# Side-chain swaps in a minibinder against a ZAD domain-containing protein

The target was a ZAD domain-containing protein from Diptera.

Target sequence: MTEGMLTNATDQHQTDELNFTTFTDLCRFCSIKSGPAKIHLFDKEAEQRNLLFKIRSLLPTNITKDDFLPKKICERCLIKLEQLFEWKNVCIQTDSVLRNYAESMRAVTATINFQVIRGQVRQFDIYACLVHKCSEIAGIFEHYNR

Starting minibinder: SKFLKEQKKGHEGFLSIVKEHHKQLMEFIKSFEEDSEEGKEAKKKAIKAAEKAHKPIVAQLEKRIKDIEKASN

Here is the predicted structure of the unmutated complex.
């Protein structure tokens, strides 16, 4: 029992260190201890992984060197961040390919002479289906752009 | 991840739709019986436009499928 009392200065430093070191060692995104595989958001590894760019792309938060909040990301949150950024990129490129297809079909429809094509009565059902699909895609695209 | 695998499957399904639509469009255009030089030229323009539109879309989809595969591994 008296061995613990020789640590009075340790107790005071321990309390101060626990208050500040514990807070600054928390993960910025989940508030759990960062752990040994953590990344400091302003270190070279974070810059090489472009982490701040990815964070700002996914979240409305503003992380700066000067704020008083923790500046670490734990392994679990890092994995989630990388997965969410890839998800966002896939979604953006899905939108791009759908948009490019719709625009291409509008261009093809504009090239086809409907009056010449209407003279081909035996193909009417197939042609009507194709034109309807092209017009439907193009109409959807213009609707969402408003 | 499961999401990326589902996205790959979704892109593969869309690629299949694009290819089938192109096949049907080309069969329809090629079925035109045009005796006039104006009709023959219009048929050629339609074929060329459909092919010009198709190739970049397929290339974009195939690249995305490959990229999603790499990201899921």
């Amino acid at each position: 029992m008296t061995e613990g009392m020789l640590t009075n200065a340790t107790d005071q430093h321990q309390t101060d260190e626990l208050n500040f070191t514990t807070f600054t060692d928390l993960c910025r995104f989940c508030s759990i201890k960062s752990g040994p595989a953590k990344i400091h958001l302003f270190d070279k590894e974070a810059e090489q992984r472009n982490l701040l760019f990815k964070i700002r792309s996914l979240l409305p938060t503003n992380i700066t060197k000067d704020d008083f909040l923790p500046k670490k990301i734990c392994e679990r949150c890092l994995i989630k961040l990388e997965q969410l950024f890839e998800w966002k990129n896939v979604c953006i490129q899905t939108d791009s390919v759908l948009r490019n297809y719709a625009e291409s079909m509008r261009a093809v429809t504009a090239t086809i002479n409907f009056q010449v094509i209407r003279g081909q009565v035996r193909q009417f059902d197939i042609y009507a289906c194709l034109v309807h699909k092209c017009s439907e895609i193009a109409g959807i695209f213009e609707h969402y752009n408003r | 991840s499961k999401f990326l695998k589902e996205q790959k499957k979704g892109h593969e399904g869309f690629l299949s739709i694009v290819k089938e639509h192109h096949k049907q469009l080309m069969e329809f255009i090629k079925s035109f019986e045009e005796d006039s030089e104006e009709g023959k030229e219009a048929k050629k323009k339609a074929i060329k436009a459909a092919e010009k539109a198709h190739k970049p879309i397929v290339a974009q989809l195939e690249k995305r499928i490959k990229d999603i595969e790499k990201a899921s591994n």

Every effect on binding was predicted by evaluating modelled interfaces, so neither structures nor outcomes were measured.

## R64H

We began in the binder's second helix with R64H, where arginine had rested against target Q93 and hydrogen-bonded to it. Predicted binding improved, making this design the current lead.

Histidine touched target V90 and Q93 and hydrogen-bonded to both the side chain and backbone of T94. Those bonds from a compact ring probably outweighed the contacts lost by binder Q7 and F14.

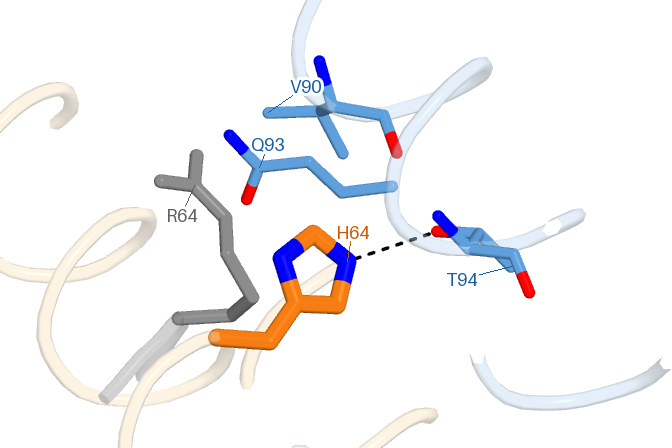
R64H beside target V90, Q93 and T94, with the old side chain gray, the new one orange and target residues blue. Throughout, dashed lines are the polar contacts of just the one model drawn; the text counts only contacts that most of the models share.

## F32I

In the binder's loop, F32I replaced a phenylalanine that only grazed target I117. Predicted binding was essentially unchanged, and the swap was set aside. Isoleucine settled against target V116, apparently trading one modest hydrophobic contact for another.

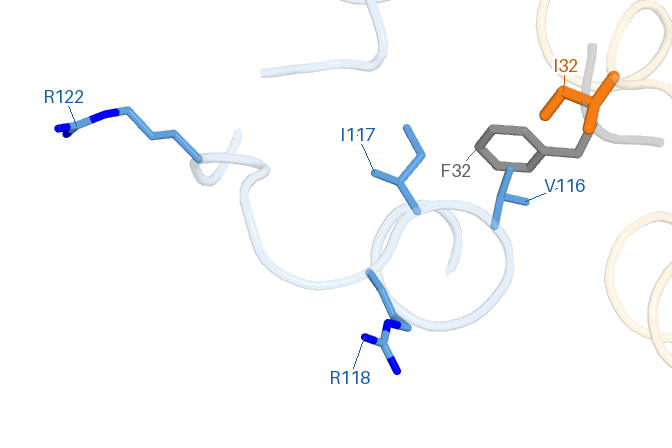
F32I with target V116, I117, R118 and R122.

## H11Y

Next came H11Y in the binder's first helix, where histidine had touched and hydrogen-bonded to target T94. The design ranked higher and became the current lead.

Tyrosine kept those interactions and added hydrogen bonds to the target backbone at V90 and T94. The binder shifted, bringing its S1 to target E86 and its F3 to target E86 and V90, while its H64 let go of target V90 and T94. Tyrosine's longer reach may have anchored this end of the helix more effectively.

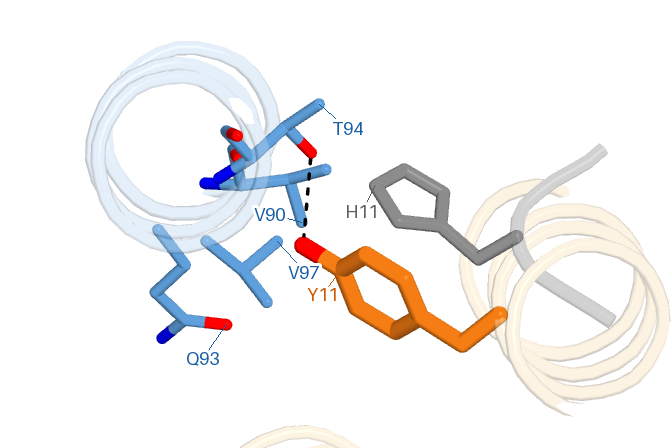
H11Y with target V90, Q93, T94 and V97.

## F28M and F32I

This design paired F28M in the first helix with F32I in the loop. Binder F28 had contacted target V121 and F124, while F32 by now lay against target I117 and V121. The pair was predicted to stabilize the complex, and both swaps were carried forward.

Methionine met target C129 and L130, isoleucine met target I126 and Y127, and binder E33 and E34 gained contacts with the target's loop. Less bulky hydrophobic side chains seemed to suit this helical patch. F32I alone had been neutral earlier, which suggested that the gain came from methionine or from the combination.

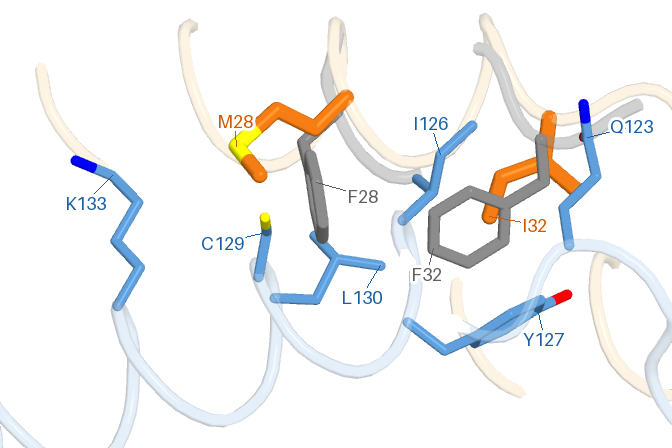
F28M and F32I near target I126, Y127, C129 and L130, with the old binder laid onto the new pose.

## H64Q

Back in the second helix, H64Q replaced a histidine whose remaining partner was target Q93. The design ranked about level with the current lead, so histidine stayed. Glutamine leaned on the same residue, suggesting that either polar side chain could supply this contact.

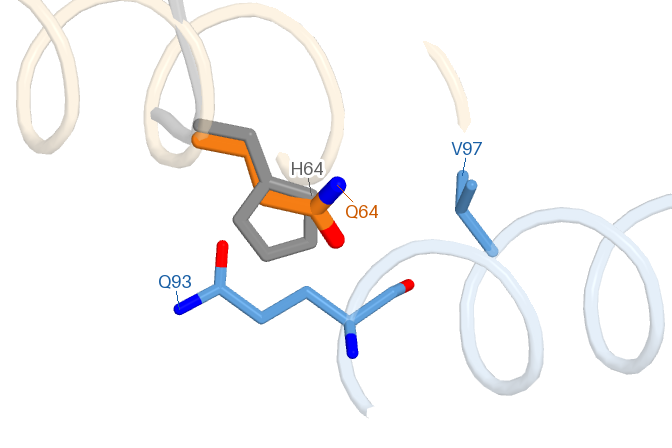
H64Q with target Q93 and V97.

## D35Y and I57S

D35Y changed a loop aspartate that formed a salt bridge with target R122, and I57S changed a second-helix isoleucine seated against target N100 and Y101. Together they reduced predicted binding and were dropped.

Tyrosine still touched target R122 but could not pair with its charge, and serine scarcely reached target Y101 and S104. The missing salt bridge, the lost hydrophobic bulk or both could have been responsible.

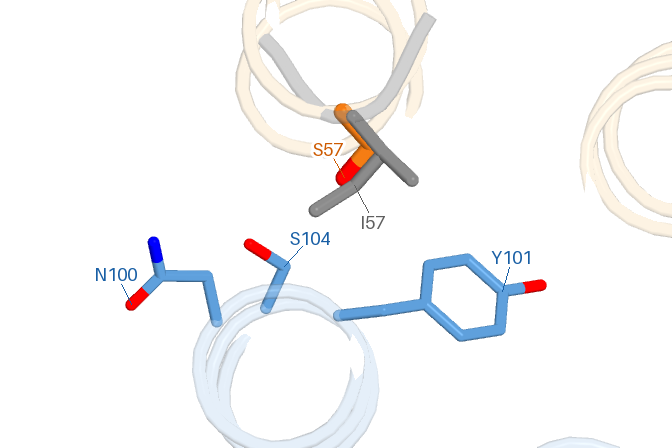
I57S with target N100, Y101 and S104.

## E38D

E38D shortened an acidic side chain in the second helix that lay against target Q120. There was no clear change in predicted binding, and the current lead stood. Aspartate kept the contact, so the extra length seemed dispensable, although binder F3 lost touch with target E86.

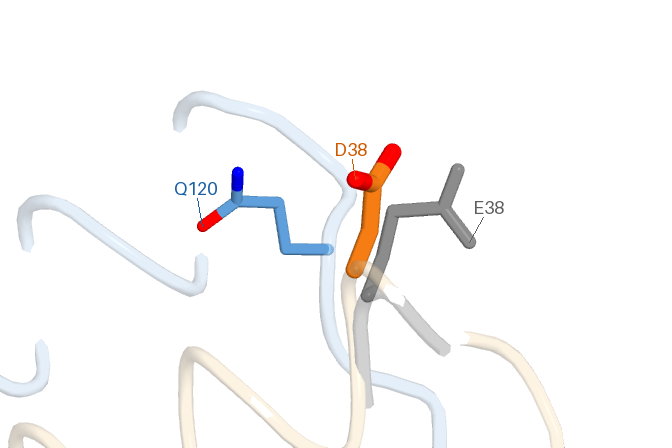
E38D with target Q120.

## Q60K

Further along that helix, Q60K replaced a glutamine that hydrogen-bonded to target S96 and N100 and touched V97. This design scored far below the current lead.

Lysine retained target S96 and V97 but lost the bond to N100, and binder S1 lost its bond to target E86. Glutamine's amide can both donate and accept hydrogen bonds, whereas lysine only donates, which probably made it a poorer match.

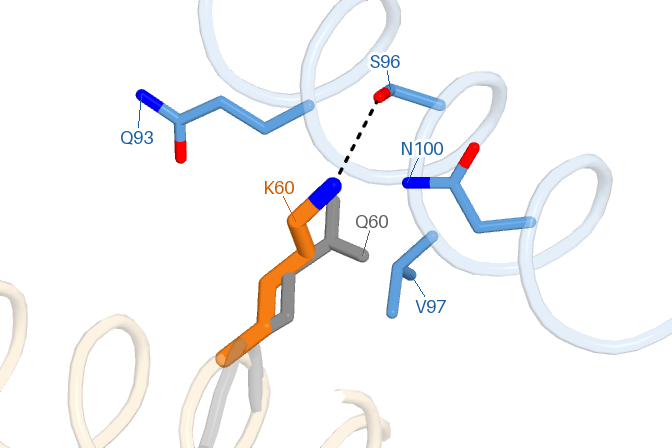
Q60K with target Q93, S96, V97 and N100.

## A46N

A46N enlarged a second-helix alanine that just brushed target I112 and Q115. The swap was computed to be strongly unfavorable.

Asparagine pressed against target I112 and the binder moved, losing contacts with target E86 and the hydrogen bond from its Q24 to target K133. A larger polar group may have been hard to accommodate beside a hydrophobic residue.

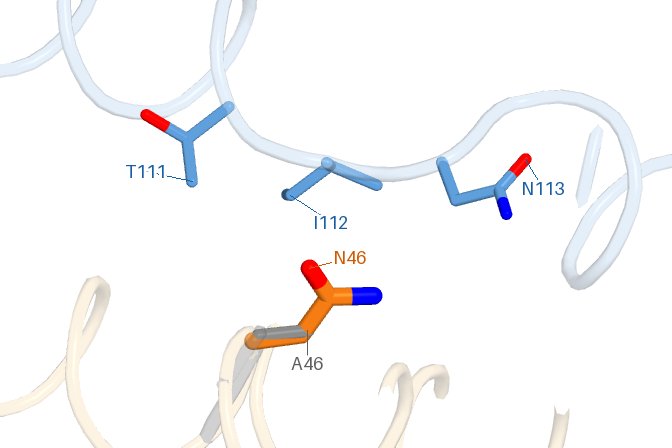
A46N near target T111, I112 and N113, with the old binder superimposed on the new pose.

## L4N and Y11H

In the first helix, L4N replaced a leucine touching target E86, while Y11H removed the tyrosine bonded to target V90 and T94. The design ranked lower, and neither swap was kept.

Asparagine found no steady partner. Histidine held target T94 but lacked tyrosine's backbone bonds, and although binder H64 regained its earlier contacts, S1 and F3 lost some of theirs. This largely reversed the contact changes seen with H11Y, though L4N may have added to the cost.

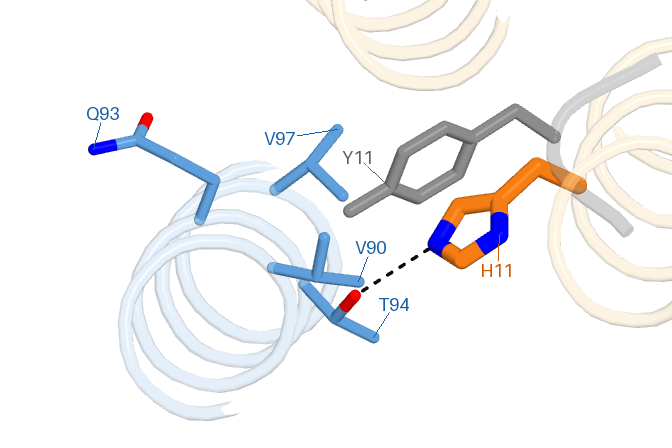
Y11H with target V90, Q93, T94 and V97.

## A46G

A46G removed the second-helix methyl group that lightly touched target I112 and Q115. Predicted binding was reduced.

Glycine only skimmed target T111, and the shifted binder gave up contacts with target L130, K133 and C134 while gaining others at I112 and F124. Glycine may have loosened the helix. Taken with A46N, this suggested a need for a small, helix-favoring residue.

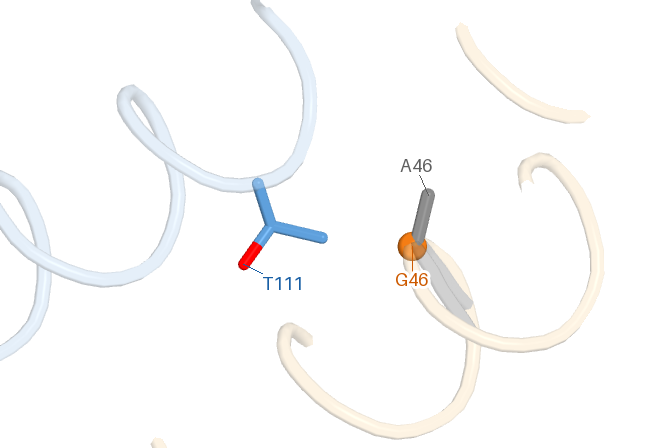
A46G near target T111, with the old binder laid onto the new pose.

## E34K and K45W

E34K reversed the charge of a loop glutamate that touched target V121 and R122 and bonded to the backbone of R122 and Q123. Alongside it, K45W replaced a second-helix lysine in faint contact with target T111 and Q115. The pair was predicted to destabilize the complex.

The new lysine hardly reached target V116, tryptophan lay on target T111, and the binder shifted, shedding contacts with target K133, C134 and I137. Repulsion from target R122 or tryptophan's bulk might have driven the move.

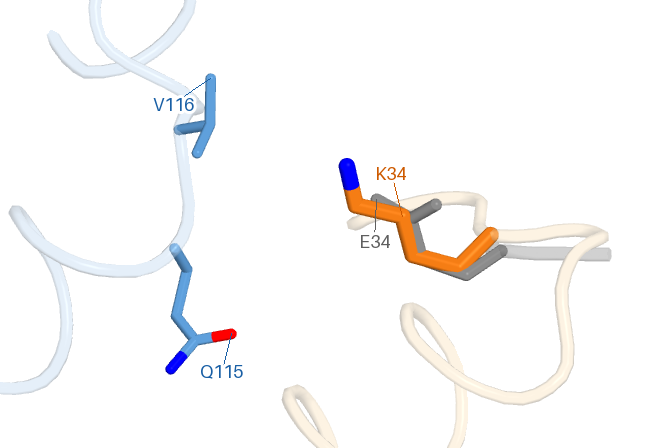
E34K near target Q115 and V116, with the old binder overlaid on the new pose.

## L25R

In the first helix, L25R replaced a leucine nestled against target C134. Predicted binding was sharply reduced.

Arginine reached instead to target V108 and I112 and hydrogen-bonded to T109, while binder I29, I32 and E33 lost contacts with target L130, Y127 and Q123, respectively. The new bond probably could not repay the cost of placing a charge in hydrophobic surroundings.

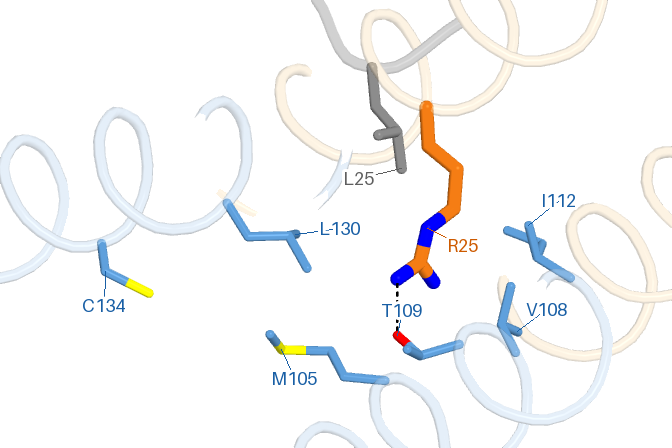
L25R with target V108, T109, I112 and C134.

## A49L

A49L added bulk where a second-helix alanine sat against target T111. The design scored below the current lead.

Leucine touched both V108 and T111 on the target, but the pose changed, and binder H21, Q24 and L25 lost interactions with target I137, K133 and C134. The larger side chain may have acted as a wedge, gaining contact locally at the first helix's expense.

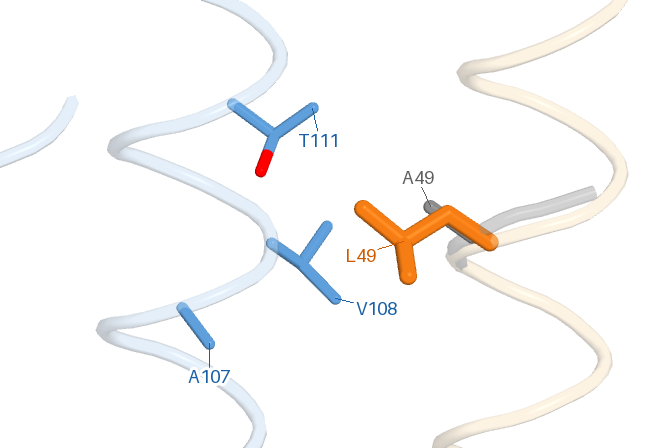
A49L near target A107, V108 and T111, with the old binder laid onto the new pose.

## I29M and H64T

I29M changed a first-helix residue touching target L130, and H64T changed a second-helix residue touching target Q93. The combination was computed to be favorable and became the current lead.

Methionine stayed on target L130, while threonine kept the contact with target Q93 and added a hydrogen bond. That bond or methionine's flexible fit could have helped, but neither swap was tested alone. The original arginine had also bonded to Q93, so that bond could not fully explain the preferences at binder position 64.

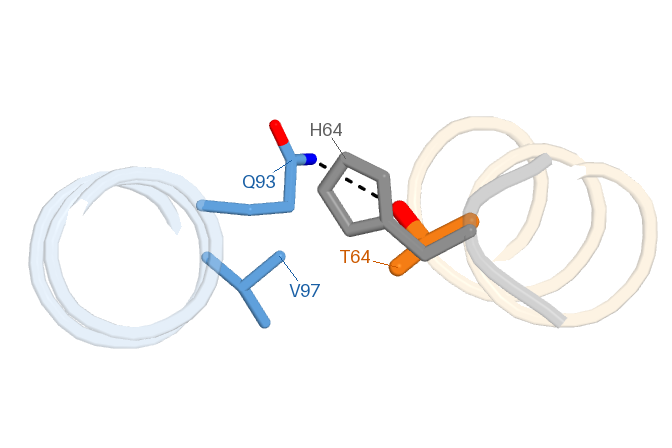
H64T with target Q93 and V97.

## M28Y

M28Y put an aromatic ring back in the first helix, where methionine lay against target C129 and L130. The design ranked far lower than the current lead.

Tyrosine met target I126 instead, and the binder moved, separating its L25 from target K133 and C134 and its M29 from target L130. As with the earlier phenylalanine, a rigid ring seemed unable to settle where flexible methionine did.

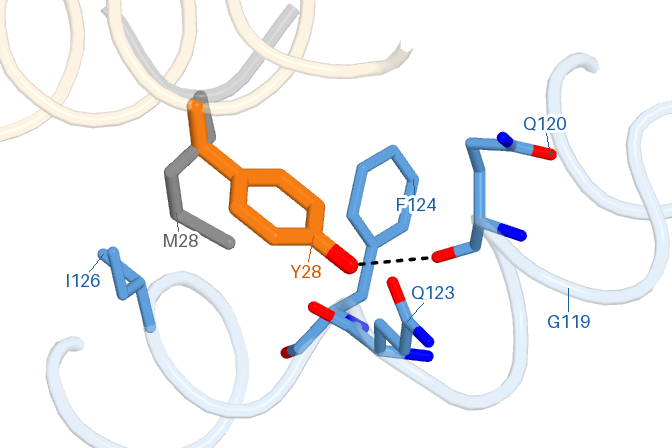
M28Y near target Q123, F124 and I126, with the old binder superimposed on the new pose.

## F3M and E34W

F3M replaced a first-helix ring contacting target E86, W87 and V90, while E34W replaced the loop glutamate that held target V121, R122 and Q123. Predicted binding was reduced, and the current lead remained.

Methionine touched target L84 and W87. Tryptophan spread over target Q115, V116, G119 and V121 without glutamate's backbone bonds, and binder S1, Y11 and H21 also lost hydrogen bonding. The new packing apparently fell short of replacing these interactions, though either swap could have been at fault.

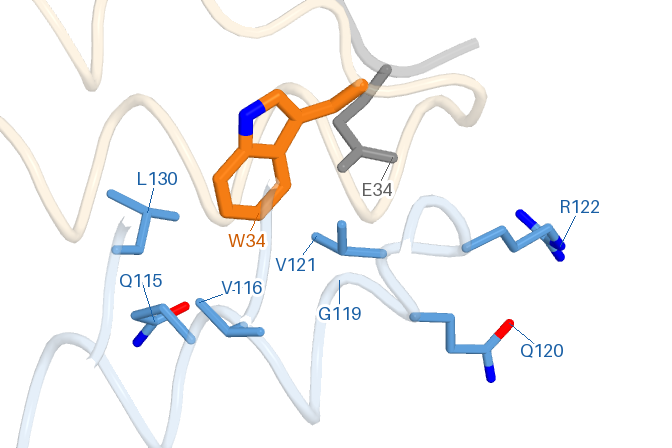
E34W with target Q115, V116, G119, V121 and R122.

## V18I and I32E

V18I enlarged a first-helix valine touching target Y101, and I32E replaced the loop isoleucine lying on target I126 and Y127. The pair was predicted to destabilize the complex greatly.

Binder I18 preserved the contact with target Y101, but glutamate left the hydrophobic patch and merely grazed target Q123. Binder Q24 and L25 also lost packing against target K133. The new charge was the likelier cause, although the swaps were not tested separately.

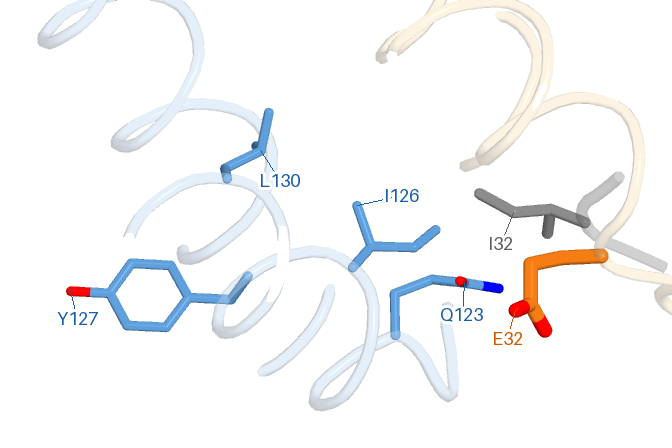
I32E with target Q123, I126, Y127 and L130.

## H11Y, F28M, I29M, F32I and R64T together

The best design overall emerged from the I29M and H64T step. It ranked far higher than the start, from which it differed by H11Y, F28M, I29M, F32I and R64T, and its interface was predicted with confidence.

Final sequence: SKFLKEQKKGYEGFLSIVKEHHKQLMEMMKSIEEDSEEGKEAKKKAIKAAEKAHKPIVAQLEKTIKDIEKASN

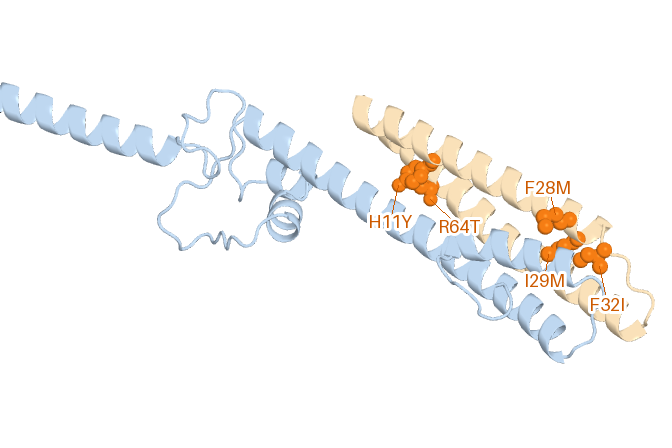
The whole final complex, with the target pale blue, the binder pale orange and side chains that differ from the start as orange spheres.

## What the predictions favored

Along the target's helical stretch from E86 to Y101, the predictions favored aromatic packing combined with well-placed hydrogen bonds. On the binder, that meant tyrosine at position 11 reaching the target backbone, glutamine at 60 bridging target S96 and N100, and a neutral polar residue at 64. Binder F3, F14, V18, I57 and L61 supplied hydrophobic contact, though none was varied alone.

Against the target's patch from I126 to C134, they favored hydrophobic, nonaromatic side chains: binder L25, M28, M29 and I32. Beside target R122, the leading designs kept the binder's acidic E34 and D35, although that evidence came from paired swaps. Facing target T111 and I112, alanine was preferred at binder positions 46 and 49.

The changes to avoid in the binder, by these predictions, were arginine at 25, probably a charge at 32, a ring at 28, asparagine or glycine at 46, extra bulk at 49 and lysine at 60. A new local contact tended not to pay when it cost the binder its modelled hold on target L130, K133 and C134.